# Stepwise mutation of a nanobody against CheW

A leucine set in a proline-rich loop marks the binding site on the chemotaxis protein CheW from a Planctomycetota bacterium. The site also takes in hydrophobic strand residues and a polar C-terminal tail. Every structure and outcome here is computed rather than measured, so changes in binding reflect how a predictive model rates each interface.

Target sequence: MTETTSRICTFRVNGLLLGLKVSDVQEVVKSQHITPVPLAPPIVLGLVNLRGLVLPAVNLKWRIGLQSTENDCGIHVVLRHGTELISLPVDSIEDVVTLDNHRRANPPENLHLSLRDACAAAWDLGNQLLLELDPERLIRQRDSENT

Starting nanobody: QVQLVESGGGLVQAGDSLRLSCAASGRTFSYDIDGWFRQALGKEREFVAVIALRNGATYYTDSVKGRFTISRDNAKNTVYLQMNSLKPEDTAVYYCARLAFSSGGGGFYFNLKLYWGQGTQVTVSS

Folding the sequences together gives this model.
Amino acid sequence: MTETTSRICTFRVNGLLLGLKVSDVQEVVKSQHITPVPLAPPIVLGLVNLRGLVLPAVNLKWRIGLQSTENDCGIHVVLRHGTELISLPVDSIEDVVTLDNHRRANPPENLHLSLRDACAAAWDLGNQLLLELDPERLIRQRDSENT
Amino acid sequence: QVQLVESGGGLVQAGDSLRLSCAASGRTFSYDIDGWFRQALGKEREFVAVIALRNGATYYTDSVKGRFTISRDNAKNTVYLQMNSLKPEDTAVYYCARLAFSSGGGGFYFNLKLYWGQGTQVTVSS
Repeated sequence: MTETTSRICTFRVNGLLLGLKVSDVQEVVKSQHITPVPLAPPIVLGLVNLRGLVLPAVNLKWRIGLQSTENDCGIHVVLRHGTELISLPVDSIEDVVTLDNHRRANPPENLHLSLRDACAAAWDLGNQLLLELDPERLIRQRDSENT
Repeated sequence: QVQLVESGGGLVQAGDSLRLSCAASGRTFSYDIDGWFRQALGKEREFVAVIALRNGATYYTDSVKGRFTISRDNAKNTVYLQMNSLKPEDTAVYYCARLAFSSGGGGFYFNLKLYWGQGTQVTVSS
């Protein structure tokens, strides 16, 4: 069977329209508190407690080359990657969209390097561009680091 | 991969001291952060103390400052929590944790993983 569509959970970070495949999203939490981990490198904002399970909160803005903001409570998209759960703070949650896979494209070459490095795909919605993030690249970088 | 094993918990009286140990096995990277967290019954797990492997810097939650000391023996790959002047509110399961990273050259890269020990119970009676 060939998949003809993808379902993408969409959200905003600093005005950018970003997304993750719904299959990579565990859940969205509207008022998630972050427990700080002082001395952690910038990629880590701290820890979150999801019904007793402790998982890292990744500094998504820092990861994709944006100015980070300090906020210890807000909207989080909880990402599944392998056996790990990772919490991603976002500015706002938007719709789940169903997109035709024939419209799936490579990320634009002119994106800022850190953002492009984190993207799996781009989707032209007509009035704006949706950037689909790669879960693997959010928490680690591939060996080809000159891109 | 990293494995963490805590020891040293127990039942003590208020005002007593205890020393927790966390033996780590596996890889260690300069950006790693070792720490102690605790979870009291019915509460969320909270940070207690952390130590940065790169320079030995430490940081403590306010309620334990001046009473608890985190330290590390690099040769034994072991982190300690010396707990003095214990109070009933320190009663919790204490977890050793390692926030593991790697970093590369001129770009951004890392291998982010959070490792936990099994926990050791500390009970402080009044």

Residues are numbered sequentially along each chain, without an antibody numbering scheme. Each step mutates the nanobody and is compared with the parent sequence, the best design up to that point.

## Tryptophan in place of Asn111

With tryptophan at this CDR3 position, the design ranks about level with the parent sequence. Asparagine only grazes the target's Ile139 and Arg140, whereas the indole rests against its Glu136 and Ile139. The binder's Phe108 and Tyr109 also gain contacts with the tail. The added contact brings no predicted advantage, and Asn111 stays.

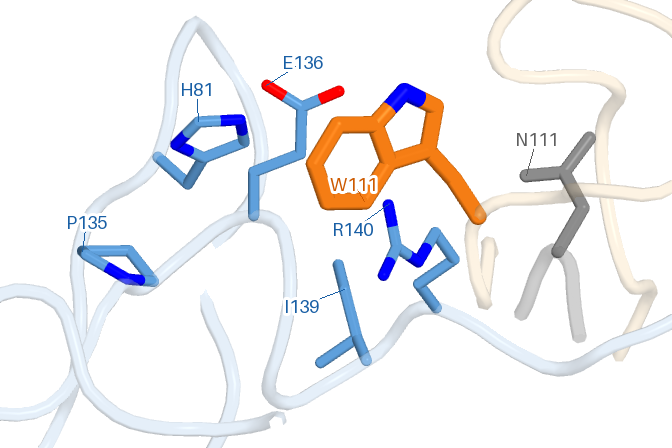
Tryptophan (orange) in place of Asn111 (gray), with target residues in blue, including Glu136, Ile139 and Arg140. Here and below, any dashes link polar atoms that lie close in one sampled model; some don't hold up in repeat predictions, and the text doesn't count them.

## Arginine in place of Ser30, isoleucine in place of Tyr109, histidine in place of Lys113

These three mutations, one in CDR1 and two in CDR3, together come out ahead in the prediction and are carried forward. Where tyrosine only brushes the target's Gln141, Ile109 forms a backbone-to-backbone hydrogen bond with it and lies along Gln141, Arg142 and Asp143. His113 hydrogen-bonds to the target's Glu84, replacing lysine's salt bridge. Neither residue at position 30 holds a steady contact. Isoleucine's β-branching may suit an extended backbone beside the tail, but no single mutation can be credited.

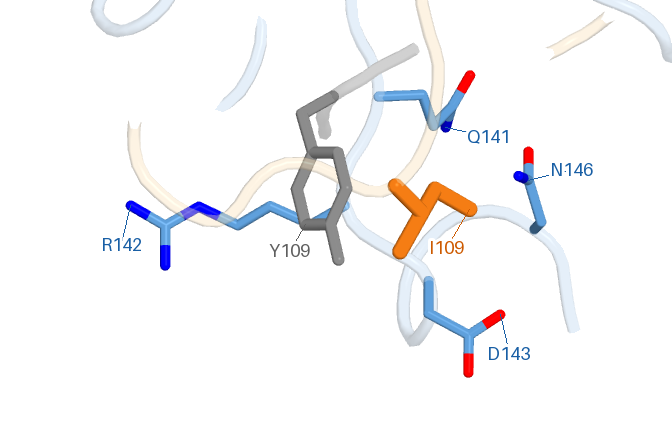
Isoleucine in place of Tyr109 near the target's Gln141, Arg142 and Asp143, with the old binder laid onto the new pose.

## Tyrosine in place of Leu99, leucine in place of Phe110, asparagine in place of Leu112

This triple CDR3 variant ranks far lower and is discarded. In the parent sequence, Leu99 touches the target's Val44, Phe110 its Ile43 and Gln141, and Leu112 its Val44 and Pro56. The variant cannot be placed reliably, so its contacts are unknown. Adding polar groups and removing a ring plausibly disrupts this largely hydrophobic patch, though the three effects cannot be separated.

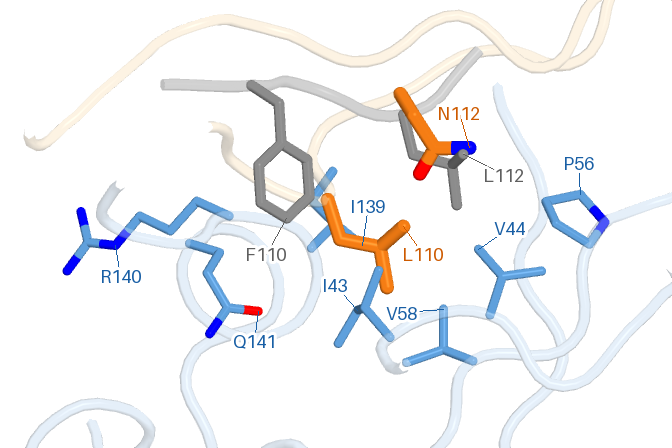
Leucine in place of Phe110 and asparagine in place of Leu112, laid onto the earlier pose near the target's Ile43, Val44, Pro56 and Gln141.

## Proline in place of Asn111

Proline at this CDR3 position ranks higher and enters the parent sequence. Asparagine scarcely reaches the target's Ile139, while proline settles against its Val44 and Pro56, contacts that the binder's Leu112 gives up. In CDR1, Arg30 gains a salt bridge to the target's Asp143, and Tyr31 packs against the same residue. The binder's Ile109 trades the target's Arg142 for Pro41. Since tryptophan made no difference earlier, the benefit probably comes from a compact ring that fits this patch and restrains the loop.

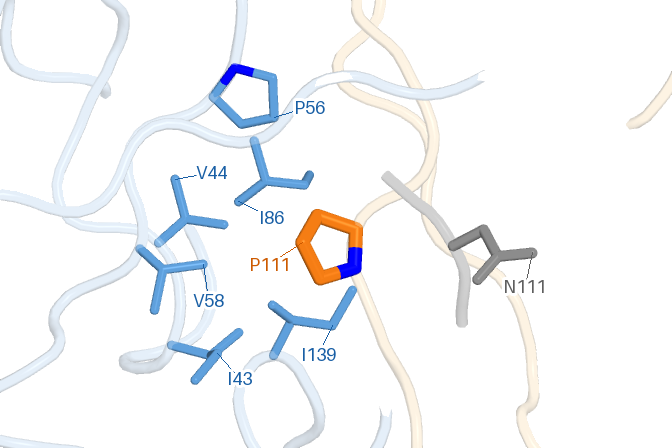
Proline in place of Asn111 near the target's Val44, Pro56 and Ile139, with the old binder laid onto the new pose.

## Lysine in place of Tyr31

The design with lysine at this CDR1 position falls far behind in the prediction, so tyrosine remains. Tyr31 lies against the target's Asp143 and hydrogen-bonds to it and to Ser144, including the serine's backbone. Lysine finds no lasting partner. The pose shifts, and the binder's Arg30, Ile109 and Pro111 each lose a contact. Positive charge near an acidic tail appears to be a poor substitute for a rigid ring bearing a hydroxyl.

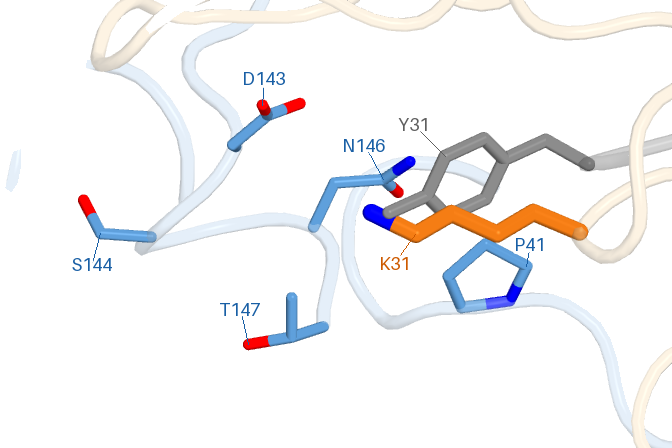
Lysine in place of Tyr31 near the target's Pro41, Asp143 and Ser144.

## Phenylalanine in place of Tyr59

Phenylalanine here in CDR2 leaves the ranking essentially unchanged and is not adopted. Both rings sit against the target's Pro38 and Leu39, and the binder's Tyr31 adds a contact with Pro41. The hydroxyl at position 59 seems dispensable against these nonpolar partners.

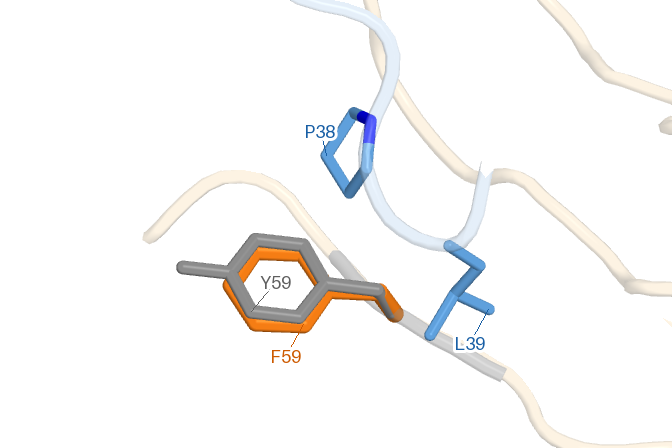
Phenylalanine in place of Tyr59 beside the target's Pro38 and Leu39.

## Tyrosine in place of Gly107

The prediction barely distinguishes tyrosine from glycine at this CDR3 position, and the parent sequence stands. Both make the same backbone-to-backbone hydrogen bond with the target's Asp143, while the binder's Gly106 gains a bond to Asn146. A main-chain contact needs no particular side chain, which probably explains the tolerance.

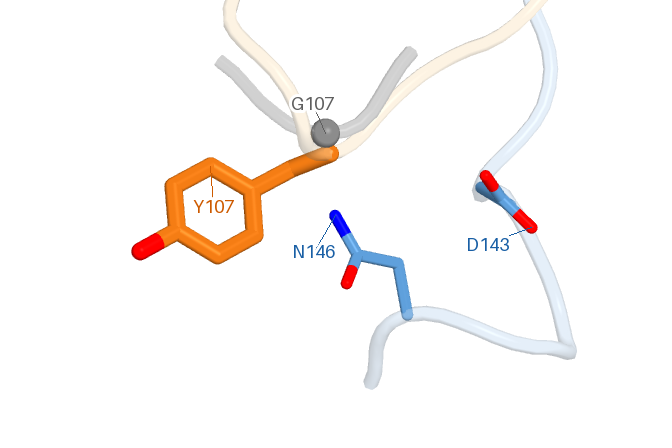
Tyrosine in place of Gly107 near the target's Asp143 and Asn146.

## Asparagine in place of Arg30

Asparagine at this CDR1 position ranks about the same, and arginine is kept. The salt bridge to the target's Asp143 disappears, leaving only a glancing contact with its Asn146. That ion pair seems to contribute little, perhaps because water competes for both charges.

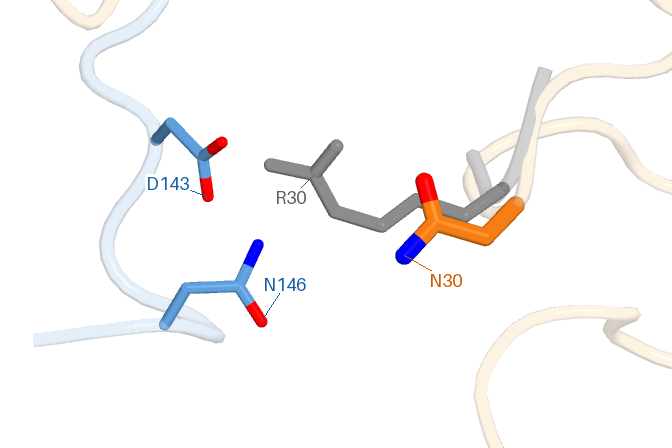
Asparagine in place of Arg30 near the target's Asp143 and Asn146.

## Arginine in place of Ile33

Arginine at this CDR1 position ranks far below the parent sequence and is dropped. Isoleucine nestles against the target's Leu39 and Ala40. Arginine touches Leu39 and Pro41 and hydrogen-bonds to the Leu39 backbone, but the binder's Ala52 and Ile109 lose their contacts with this loop. The new bond probably cannot offset crowding a long, charged side chain into a nonpolar space.

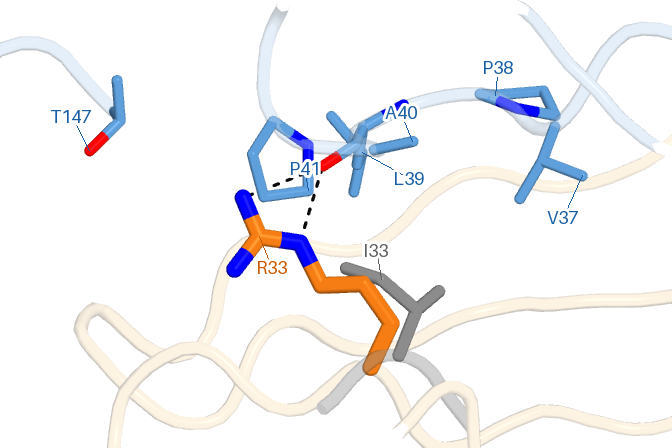
Arginine in place of Ile33 beside the target's Leu39, Ala40 and Pro41.

## Arginine in place of His113

With arginine at this CDR3 position, the design comes out ahead in the prediction and becomes the parent sequence. Histidine offers the target's Glu84 a hydrogen bond, whereas arginine both packs against it and forms a salt bridge. Greater reach and a dependable positive charge likely suit the carboxylate. The original lysine also made a salt bridge, but the two are never compared in isolation.

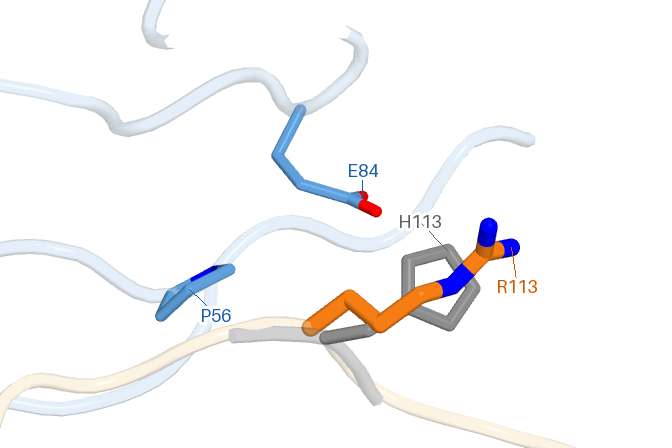
Arginine in place of His113 near the target's Pro56 and Glu84.

## Lysine in place of Ile33

Lysine at this CDR1 position comes out far behind in the prediction, and isoleucine stays. Lysine keeps contact with the target's Leu39 but loses Ala40. The binder's Ala52 also leaves Leu39, and its Arg30 and Tyr31 lose bonds to the tail, although Phe110 picks up the target's Glu136. Together with the arginine result, this suggests that the position tolerates long cations poorly.

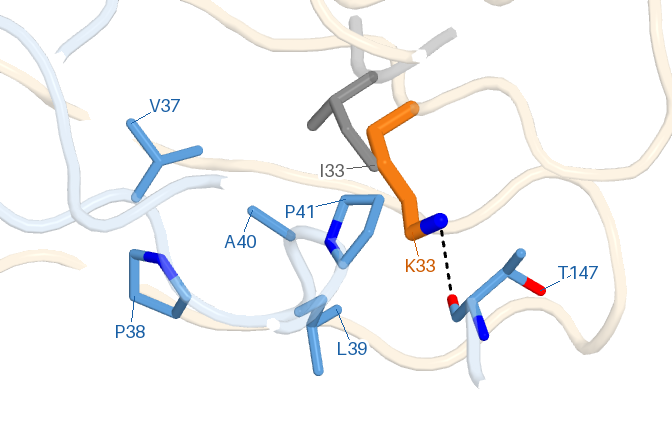
Lysine in place of Ile33 beside the target's Leu39, Ala40 and Pro41.

## Tyrosine in place of Phe108

This CDR3 tyrosine ranks on a par with phenylalanine and is not carried forward. Either ring lies along the target's Arg140, Gln141 and Arg142, polar surroundings that presumably accommodate a hydroxyl. The binder's Arg30 loses a salt bridge to the target's Glu145 at no evident cost.

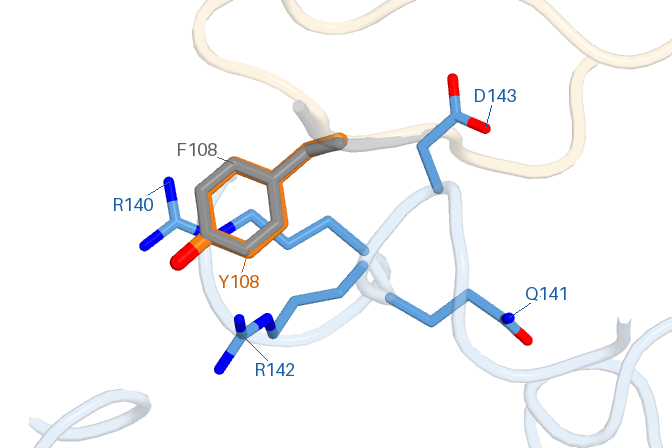
Tyrosine in place of Phe108 along the target's Arg140, Gln141 and Arg142.

## Tyrosine in place of Phe101

Tyrosine at this CDR3 position ranks far lower, so Phe101 is retained. Both rings contact the target's Pro41 and Val44, and the only loss is the hydrogen bond from the binder's Tyr31 to the target's Ser144 backbone. The contacts hardly explain so large a drop. One possibility is that the hydroxyl is buried without a partner.

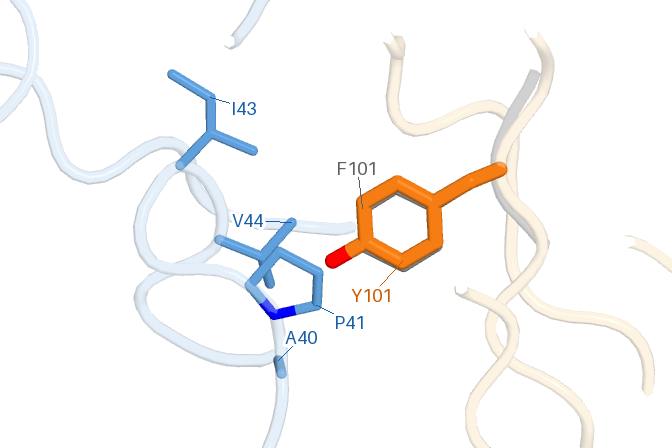
Tyrosine in place of Phe101 beside the target's Pro41 and Val44.

## Tryptophan in place of Val50

Tryptophan here in CDR2 ranks higher and joins the parent sequence. Valine touches the target's Pro38 and Leu39, while the indole spans its Val37, Leu39 and Leu47. The binder's framework residue Phe47 loses contact with Pro38. The larger ring probably fills hydrophobic space between the target's loop and strand that valine cannot reach.

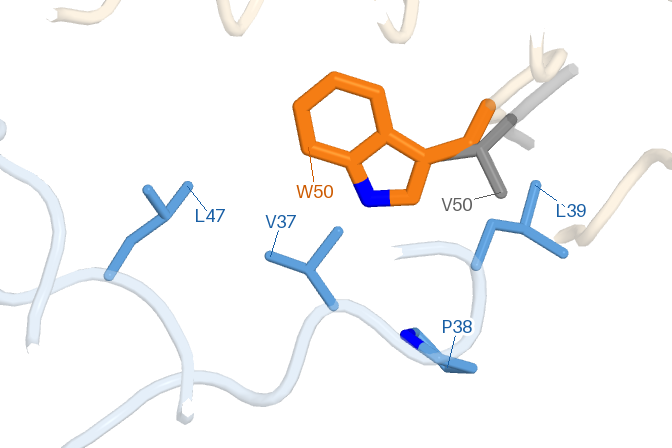
Tryptophan in place of Val50 among the target's Val37, Pro38, Leu39 and Leu47.

## Asparagine in place of Tyr31, tyrosine in place of Phe108, phenylalanine in place of Arg113

Together, these CDR1 and CDR3 mutations fall far behind in the prediction and are set aside. Asn31 hydrogen-bonds to the target's Asp143 and Asn146, but lacks tyrosine's packing against Pro41, Asp143 and Glu145 and its bonds to the tail's backbone. Phe113 touches the target's Glu84 without a salt bridge. Tyr108 keeps its packing and adds hydrogen bonds to the target's Arg140 and Arg142, and the binder's Arg54, Phe110 and Leu114 also gain contacts. Because Tyr108 alone was neutral, the loss more likely stems from position 31, position 113 or both.

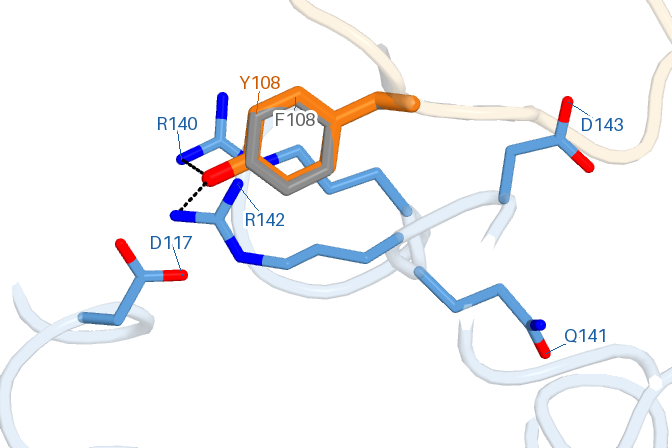
Tyrosine in place of Phe108 near the target's Arg140, Gln141 and Arg142.

## The resulting design

The best design overall carries Arg30, Trp50, Ile109, Pro111 and Arg113. It ranks far higher than the starting nanobody, and its interface is predicted with confidence.

Final nanobody: QVQLVESGGGLVQAGDSLRLSCAASGRTFRYDIDGWFRQALGKEREFVAWIALRNGATYYTDSVKGRFTISRDNAKNTVYLQMNSLKPEDTAVYYCARLAFSSGGGGFIFPLRLYWGQGTQVTVSS

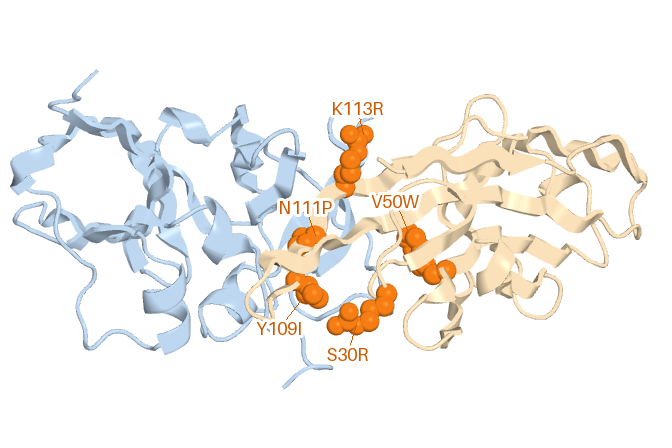
The final complex, with the target in pale blue, the binder in pale orange and side chains that differ from the start as orange spheres.

## What this target wants from a binder

The predictions favor nonpolar side chains around the target's proline-rich loop and nearby strands. The binder's Ile33 covers Leu39 and Ala40, a large ring at position 50 reaches Val37, Leu39 and Leu47, Phe101 meets Pro41 and Val44, and a compact proline at 111 fits against Val44 and Pro56. Leu99, Phe110 and Leu112 are best kept hydrophobic, though they were tested only together.

The target's polar regions favor arginine at binder position 113, opposite Glu84, and tyrosine at 31 to pack and hydrogen-bond along the tail. The backbone at binder positions 107 and 109 pairs with the target's Asp143 and Gln141. Positions 30, 59, 107 and 108 accept the alternatives tried.

The predictions disfavor long cations at position 33, lysine at 31 and a hydroxyl on the ring at 101. Extra contacts alone do not reliably raise the ranking, and side chains that match the shape and polarity of their patch appear to matter more.